Engineer: What is the target, and where does the binder sit?

Analyst: It is a type-4 uracil-DNA glycosylase, a repair enzyme that removes uracil from DNA. The binder, an 81-residue minibinder, lays two helices across a patch of target helices and loops. All structures and binding changes here come from computational prediction rather than laboratory measurement.

Engineer: The target sequence is MERTDGIDVVECERCPALVDCRSRIVNGHGPVDADVALVGEAPGANEDREGRPFVGRSGDVLDEALGAAGIPRETVRIINCVRCRPPDNRDPHEEELANCRPYLDAEVDAVDPEALVTLGKVPAEHLLDRSVGVTDEAGEVYDARIAGAPRRVVVSVHPAATLYDPSQREALDRALERAADLAGESESGQSRLGEF

The starting binder is GFKEELRKLIEKLEKNIRFLIKAQANLPKHKAELEEAKAAGDEEETALSKQIVNMLINVIKELKELIKDDIIEIKKLIASN

Structure prediction before any mutation:
């Protein structure tokens, strides 16, 4: 019994453990024509309660980092790999990621962003389809086929990493700055083919 | 050349070791915070603390692999010069 309204999921029961845990489905938020989309892992407790991604303590860090990068939050699309809160905020299982992937793909296709920023290991590995050393690869840009088109993926640390290690903020800042640069290049209507 | 490349690799190794030491020191602090949140019945803080503990466990594992790779790279550079 799955039902969507555009790119928003209204009803879905594909993931029994997540259905049992969640209070609501947390859809993506922000403009549907955004040049930059941020991709997180899953809703946490605050997000599940409020129905919006990245509104808890991790969201506060993200807001501050976006501000420092000169990217107003209202100009970016913020989405998660899964739209339902896992029990105890555990990482989503591979099957849960796969169940929700069609919704993620449809959203990326519809938004058609110039840059996708993966916030943490789970979204990076999910979108790049390989192991990712986030500590080592933060700030790097990779080409990947997502939703049937070539996309540029910027790898970042999860904002929550700054809560245990404030120095991780530098990596978050670098990734957001890189995404803004990529969006600016496309605004001129010129992009280098070798970067795909 | 060789001296510049070796210096860069050693700096990378030293940085990764410092990160590992910091992460290892932070893990018990956040495990303790998790137990305090559970005892207080604070569901929101419990969920956040679980997330942070899991992230620390994963980053420690990743840093150990990175350090291993850094050492291999240094050995290869020395062997080729």
């Amino acid at each position: 019994m799955e039902r969507t309204d555009g790119i928003d999921v209204v009803e879905c029961e594909r993931c029994p453990a997540l259905v049992d845990c969640r209070s609501r489905i947390v859809n993506g938020h922000g403009p549907v024509d955004a040049d930059v989309a941020l991709v997180g892992e899953a809703p946490g407790a605050n997000e599940d309660r409020e129905g919006r991604p990245f509104v808890g303590r991790s969201g506060d860090v993200l807001d501050e980092a976006l501000g420092a990068a000169g990217i107003p939050r209202e100009t970016v699309r913020i989405i998660n790999c899964v739209r339902c809160r896992p029990p105890d905020n555990r990482d989503p299982h591979e099957e849960e990621l796969a169940n929700c992937r069609p919704y993620l793909d449809a959203e990326v296709d519809a938004v058609d962003p110039e840059a996708l920023v993966t916030l943490g290991k789970v979204p990076a590995e999910h979108l790049l389809d390989r192991s990712v050393g986030v500590t080592d690869e933060a700030g790097e840009v990779y080409d990947a086929r997502i939703a049937g088109a070539p996309r540029r993926v910027v790898v970042s640390v999860h904002p929550a990493a700054t809560l245990y290690d404030p120095s991780q903020r530098e990596a978050l800042d670098r990734a957001l700055e890189r995404a803004a640069d990529l969006a600016g290049e496309s605004e001129s209507g010129q992009s280098r083919l070798g970067e795909f | 050349g060789f001296k510049e490349e070796l210096r860069k690799l050693i700096e990378k190794l030293e940085k990764n070791i410092r990160f590992l030491i910091k992460a290892q020191a932070n893990l018990p602090k956040h495990k303790a915070e998790l137990e305090e949140a559970k005892a207080a019945g604070d569901e929101e803080e419990t969920a956040l603390s679980k997330q942070i503990v899991n992230m620390l466990i994963n980053v420690i594992k990743e840093l150990k692999e990175l350090i291993k790779d850094d050492i291999i790279e240094i050995k290869k550079l020395i062997a080729s010069n």

The first step is L56F. This leucine in the binder's second helix rests against target Y164. What happens?

Analyst: Predicted affinity is far lower, and the binder has no reliable placement. The bulkier ring may not fit beside the tyrosine.

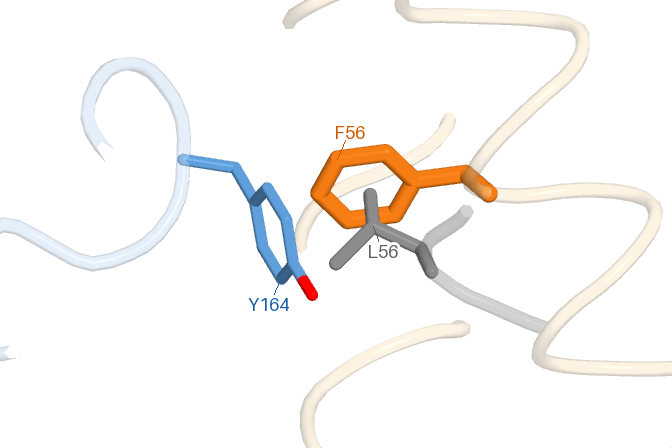
L56F beside target Y164, with the old side chain gray, the new one orange and target residues blue. Dashes in these pictures mark polar contacts in a single prediction; the text follows the consensus of the predictions, so the two can differ.

Engineer: What about L48V, in the same helix, where the leucine lies against target R57?

Analyst: The modelled interaction gets much weaker, with no dependable pose. Valine is shorter and may fail to reach the arginine.

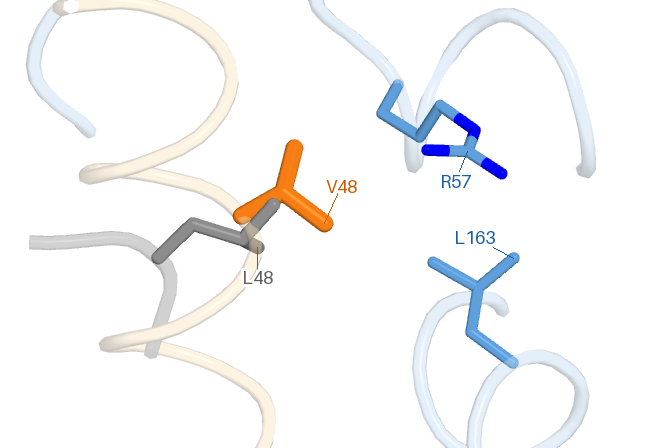
L48V with target R57 and L163.

Engineer: And E62S? That second-helix glutamate touches target G133 and hydrogen-bonds to the backbone of V134.

Analyst: It is predicted to bind far worse, and its placement is uncertain. Serine is probably too short for that backbone bond.

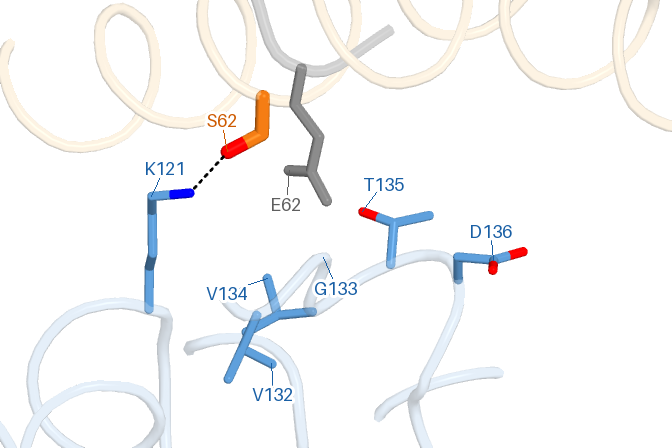
E62S near target K121, G133 and V134.

Engineer: Suppose E62S comes with K50T and N58K. Binder K50 forms a salt bridge with target D88, and N58 grazes target D91.

Analyst: Predicted affinity is again far lower, with no trustworthy pose. E62S alone already does that, so the other substitutions cannot be judged.

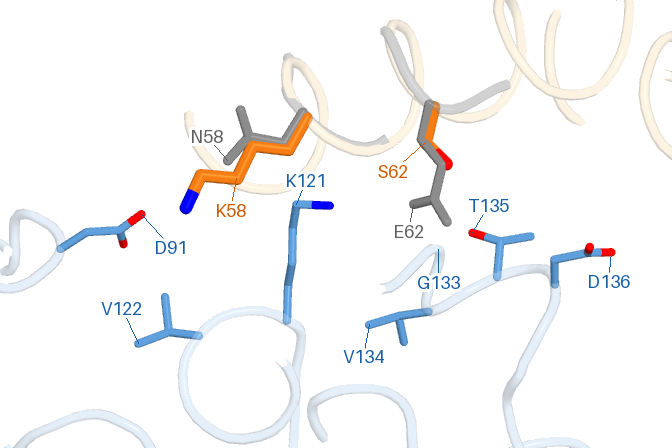
E62S and N58K laid onto the earlier pose, near target D91, K121 and V134.

Engineer: Next are E44Y, M55S and V59I, all in the second helix. E44 pairs with target R49, M55 nestles among target H158, A160, A161 and Y164, and V59 brushes target T135 and Y164.

Analyst: The modelled interaction gets far weaker, and no convincing complex emerges. Serine would plausibly leave the methionine's niche empty, though this step cannot separate the three effects.

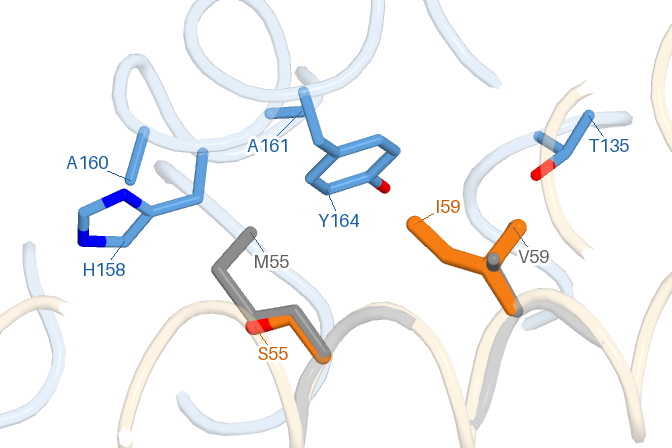
M55S and V59I laid onto the earlier pose, with target T135, H158, A160, A161 and Y164.

Engineer: What does L48F do at the leucine that meets target R57?

Analyst: Predicted affinity is higher, making this the best design so far. The phenylalanine keeps the R57 contact and also reaches target L163. Together with the valine result, that suggests this position rewards a large hydrophobic side chain.

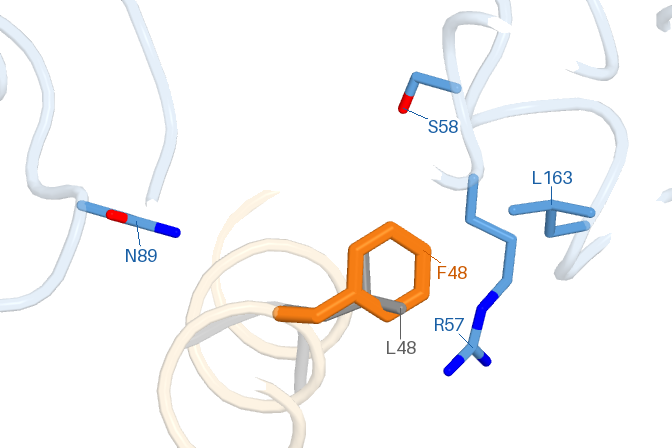
L48F with target R57, S58, N89 and L163.

Engineer: With F48 carried forward, how about Q51H? The glutamine, in the second helix, only skims target N89 and H158.

Analyst: That variant is predicted to bind much worse and cannot be placed reliably. Such light contacts do not explain so large a loss.

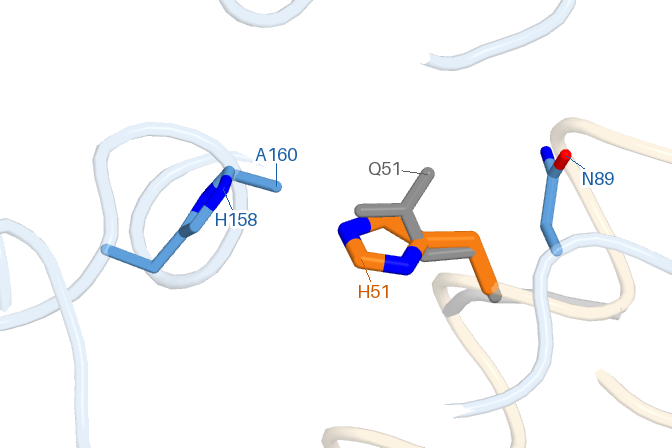
Q51H near target N89, H158 and A160.

Engineer: Now E44A, A47L and K50L. Binder E44 and K50 form salt bridges with target R49 and D88 respectively, and the A47 backbone hydrogen-bonds to target N89.

Analyst: Predicted affinity is far lower. Both leucines lean on target D88, while A44 hardly reaches target N46 and R49. The salt bridges disappear, as do binder E62's bond to V134 and binder L66's contact with target D136. Nonpolar groups seem a poor match for this charged patch, although no single substitution can be blamed.

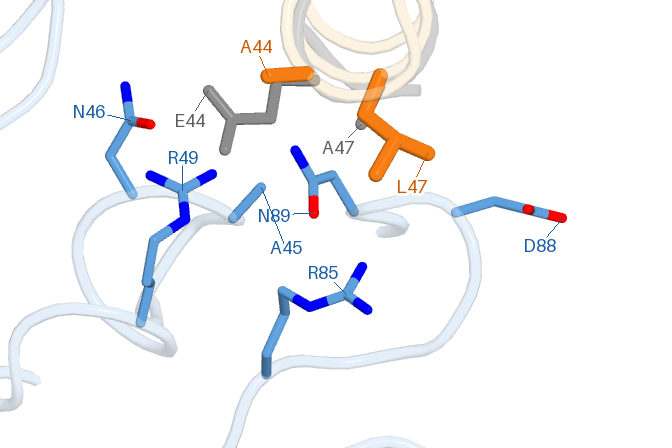
A47L and E44A near target N46, R49, D88 and N89.

Engineer: And A47D alone, at that alanine bonded to target N89?

Analyst: The modelled interaction gets stronger, so D47 joins F48 in the best design so far. The aspartate keeps the backbone bond, touches target A45 and forms a salt bridge with target R85. Elsewhere, binder N16, Q51 and N54 gain hydrogen bonds to target T135, S58 and the D88 backbone respectively, while binder K12 loses its salt bridge to target D136. Placing a negative charge by the arginine likely drives the gain.

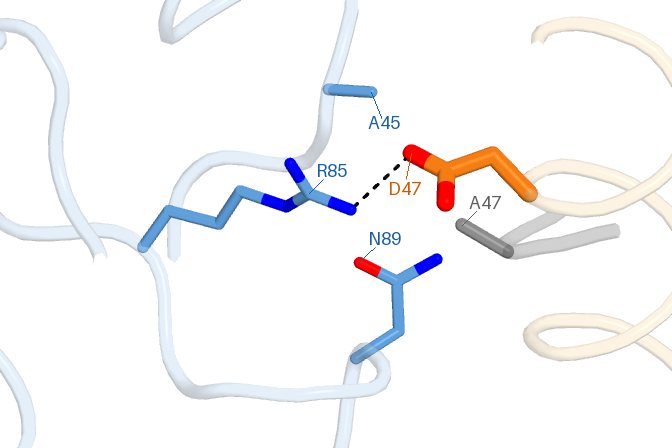
A47D with target A45, R85 and N89.

Engineer: In the binder's first helix, N26 touches target Y164 and hydrogen-bonds to its backbone. How does N26F fare?

Analyst: It is predicted to bind worse. The ring contacts target Y164 and D165 but cannot make the backbone bond, which may be the cost. Nearby contacts shift both ways: binder K12 regains its salt bridge, while N16 loses its bond to target T135.

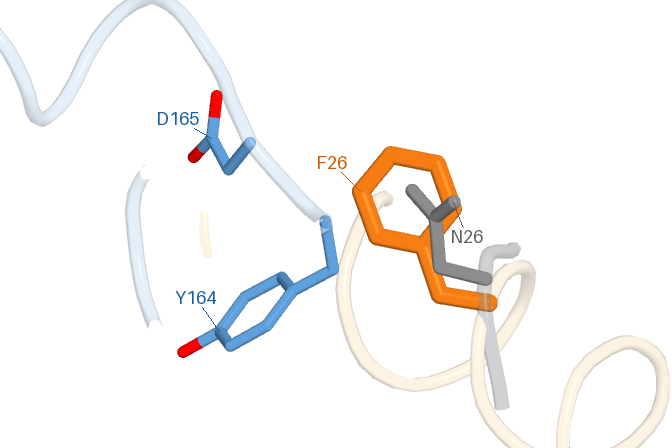
N26F beside target Y164 and D165.

Engineer: Take N16V, D47N and L56K together. First-helix N16 hydrogen-bonds to target T135 and D136, D47 pairs with target R85, and L56 sits against target Y164.

Analyst: The modelled interaction gets much weaker, leaving no credible pose. Removing hydrogen bonds, neutralizing the aspartate and putting a charge into a hydrophobic contact could each contribute.

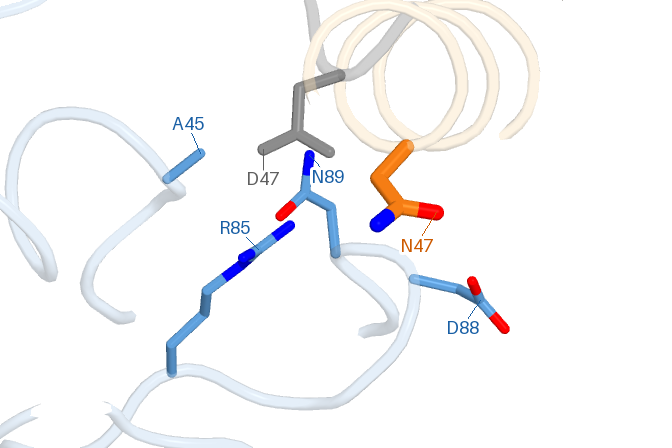
D47N laid onto the earlier pose, near target A45, R85, D88 and N89.

Engineer: What about F19D? This first-helix ring lies against target T135.

Analyst: Predicted affinity is lower. The new aspartate sits close to target D165, and binder N16 loses its hydrogen bonds to T135 and D136. Repulsion between like charges and the loss of the ring's packing are the likely reasons.

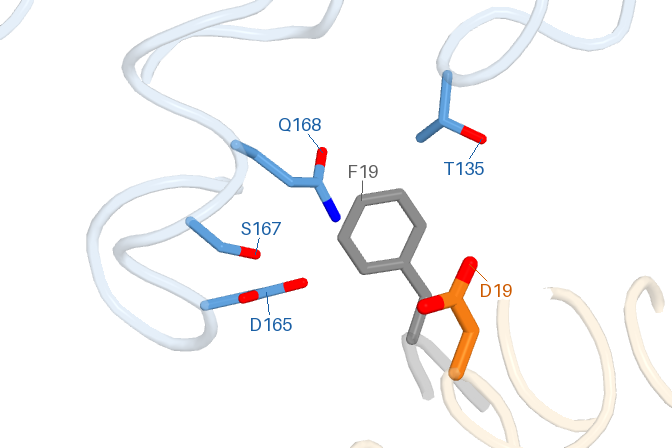
F19D with target T135, D165, S167 and Q168.

Engineer: E62S now comes up on the best design so far. Here the glutamate has a salt bridge to target K121 as well as its G133 contact and V134 backbone bond.

Analyst: It is predicted to bind worse, though the drop is smaller than before. Serine touches and hydrogen-bonds to K121 but loses the charge pairing and the backbone bond. F48 and D47 may help hold the binder in place this time.

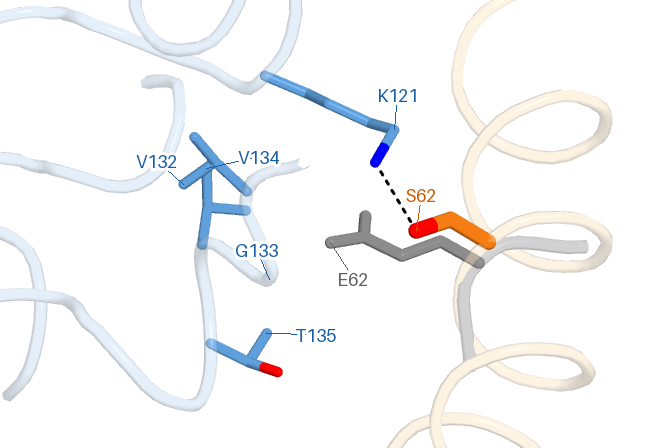
E62S near target K121, G133 and V134.

Engineer: Its neighbor L63 touches target T135. What does L63Y do?

Analyst: The modelled interaction gets weaker. Tyrosine hydrogen-bonds to T135, but binder N16 loses its bonds to T135 and D136, and binder K12 loses contact with D136. The new bond apparently does not repay what the larger ring disturbs.

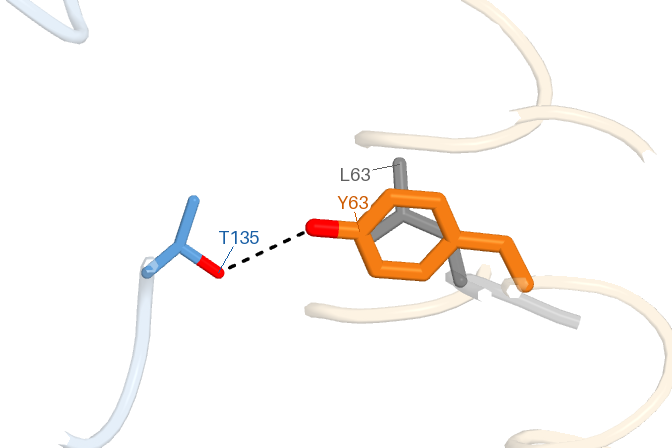
L63Y beside target T135.

Engineer: And L66H, a turn further along, where leucine covers target G133 and D136?

Analyst: Predicted affinity comes out lower. Histidine stays against G133 and hydrogen-bonds to D136, while binder N16 and Q51 lose their bonds to target T135 and S58. Again, a local polar gain may be outweighed by losses elsewhere.

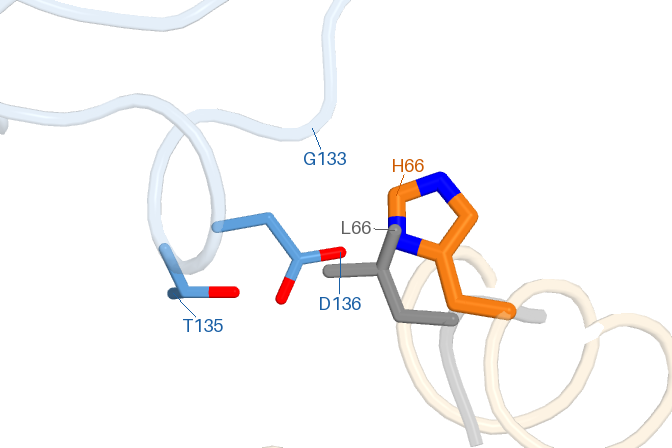
L66H with target G133, T135 and D136.

Engineer: Consider N16H, N26F and L56I. Binder N16 bonds to target T135 and D136, while N26 and L56 both meet target Y164.

Analyst: Predicted affinity is about the same, and the substitutions are not kept. H16 touches and bonds to D136, F26 contacts Y164 and D165, and I56 stays on Y164, joined by binder H30 and I52. Since N26F alone is unfavorable, something here presumably compensates. Position 56 seems to tolerate another aliphatic side chain of the same size.

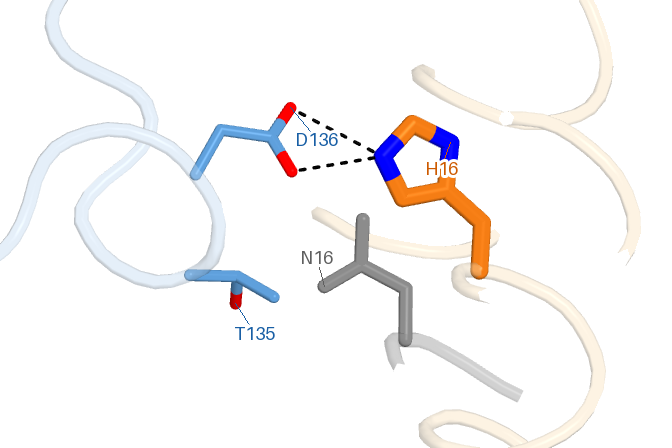
N16H near target T135 and D136.

Engineer: What about K12R, K22R and V59H? In the first helix, K12 touches target D136 and K22 forms a salt bridge with target D165. In the second, V59 only grazes target Y164.

Analyst: This combination is predicted to bind better and becomes the best design so far. R12 forms a salt bridge with D136, R22 keeps the D165 pairing and adds a hydrogen bond to target S167, and H59 rests on Y164 while bonding to target Q168. Binder I52 also meets Y164, while L63 leaves target T135. The added reach and hydrogen-bonding groups probably help, but no substitution can be credited alone.

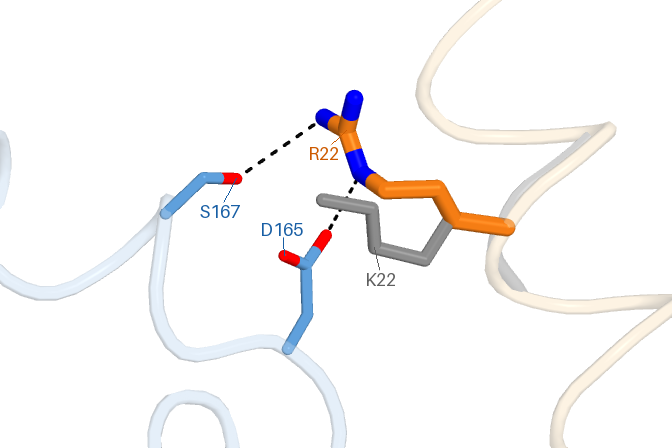
K22R with target D165 and S167.

Engineer: Which design is best overall?

Analyst: The one carrying K12R, K22R, A47D, L48F and V59H. It is predicted to bind far better than the start, with a confidently modelled interface. Its sequence is GFKEELRKLIERLEKNIRFLIRAQANLPKHKAELEEAKAAGDEEETDFSKQIVNMLINHIKELKELIKDDIIEIKKLIASN

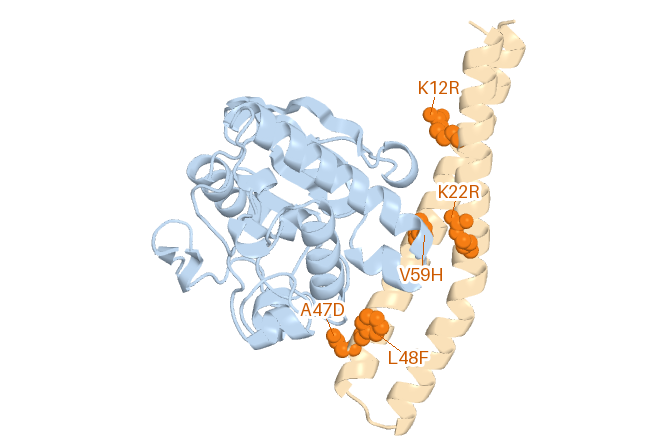
The final complex, with the target pale blue, the binder pale orange and side chains that differ from the start as orange spheres.

Engineer: So what does this target want from a binder?

Analyst: The predictions favor a hydrophobic center on the second helix: a large ring at 48 spanning target R57 and L163, methionine at 55 in the niche by target H158, and aliphatic residues at 52 and 56 against target Y164.

Around that center, they favor complementary charges: aspartate at 47 for target R85, glutamate at 62 for target K121 and the V134 backbone, and probably lysine at 50 for target D88. Arginines at 12 and 22, facing target D136 and D165, are supported as a set with histidine at 59. Binder F19, Q51 and the hydrogen-bonding N26 are better retained than given the single replacements seen here.

The predictions disfavor shortening 48 or 62, phenylalanine at 56, an acid at 19, and an all-nonpolar set at 44, 47 and 50. They also disfavor trading the leucines at 63 and 66 for polar rings, whose new hydrogen bonds come at the expense of existing ones.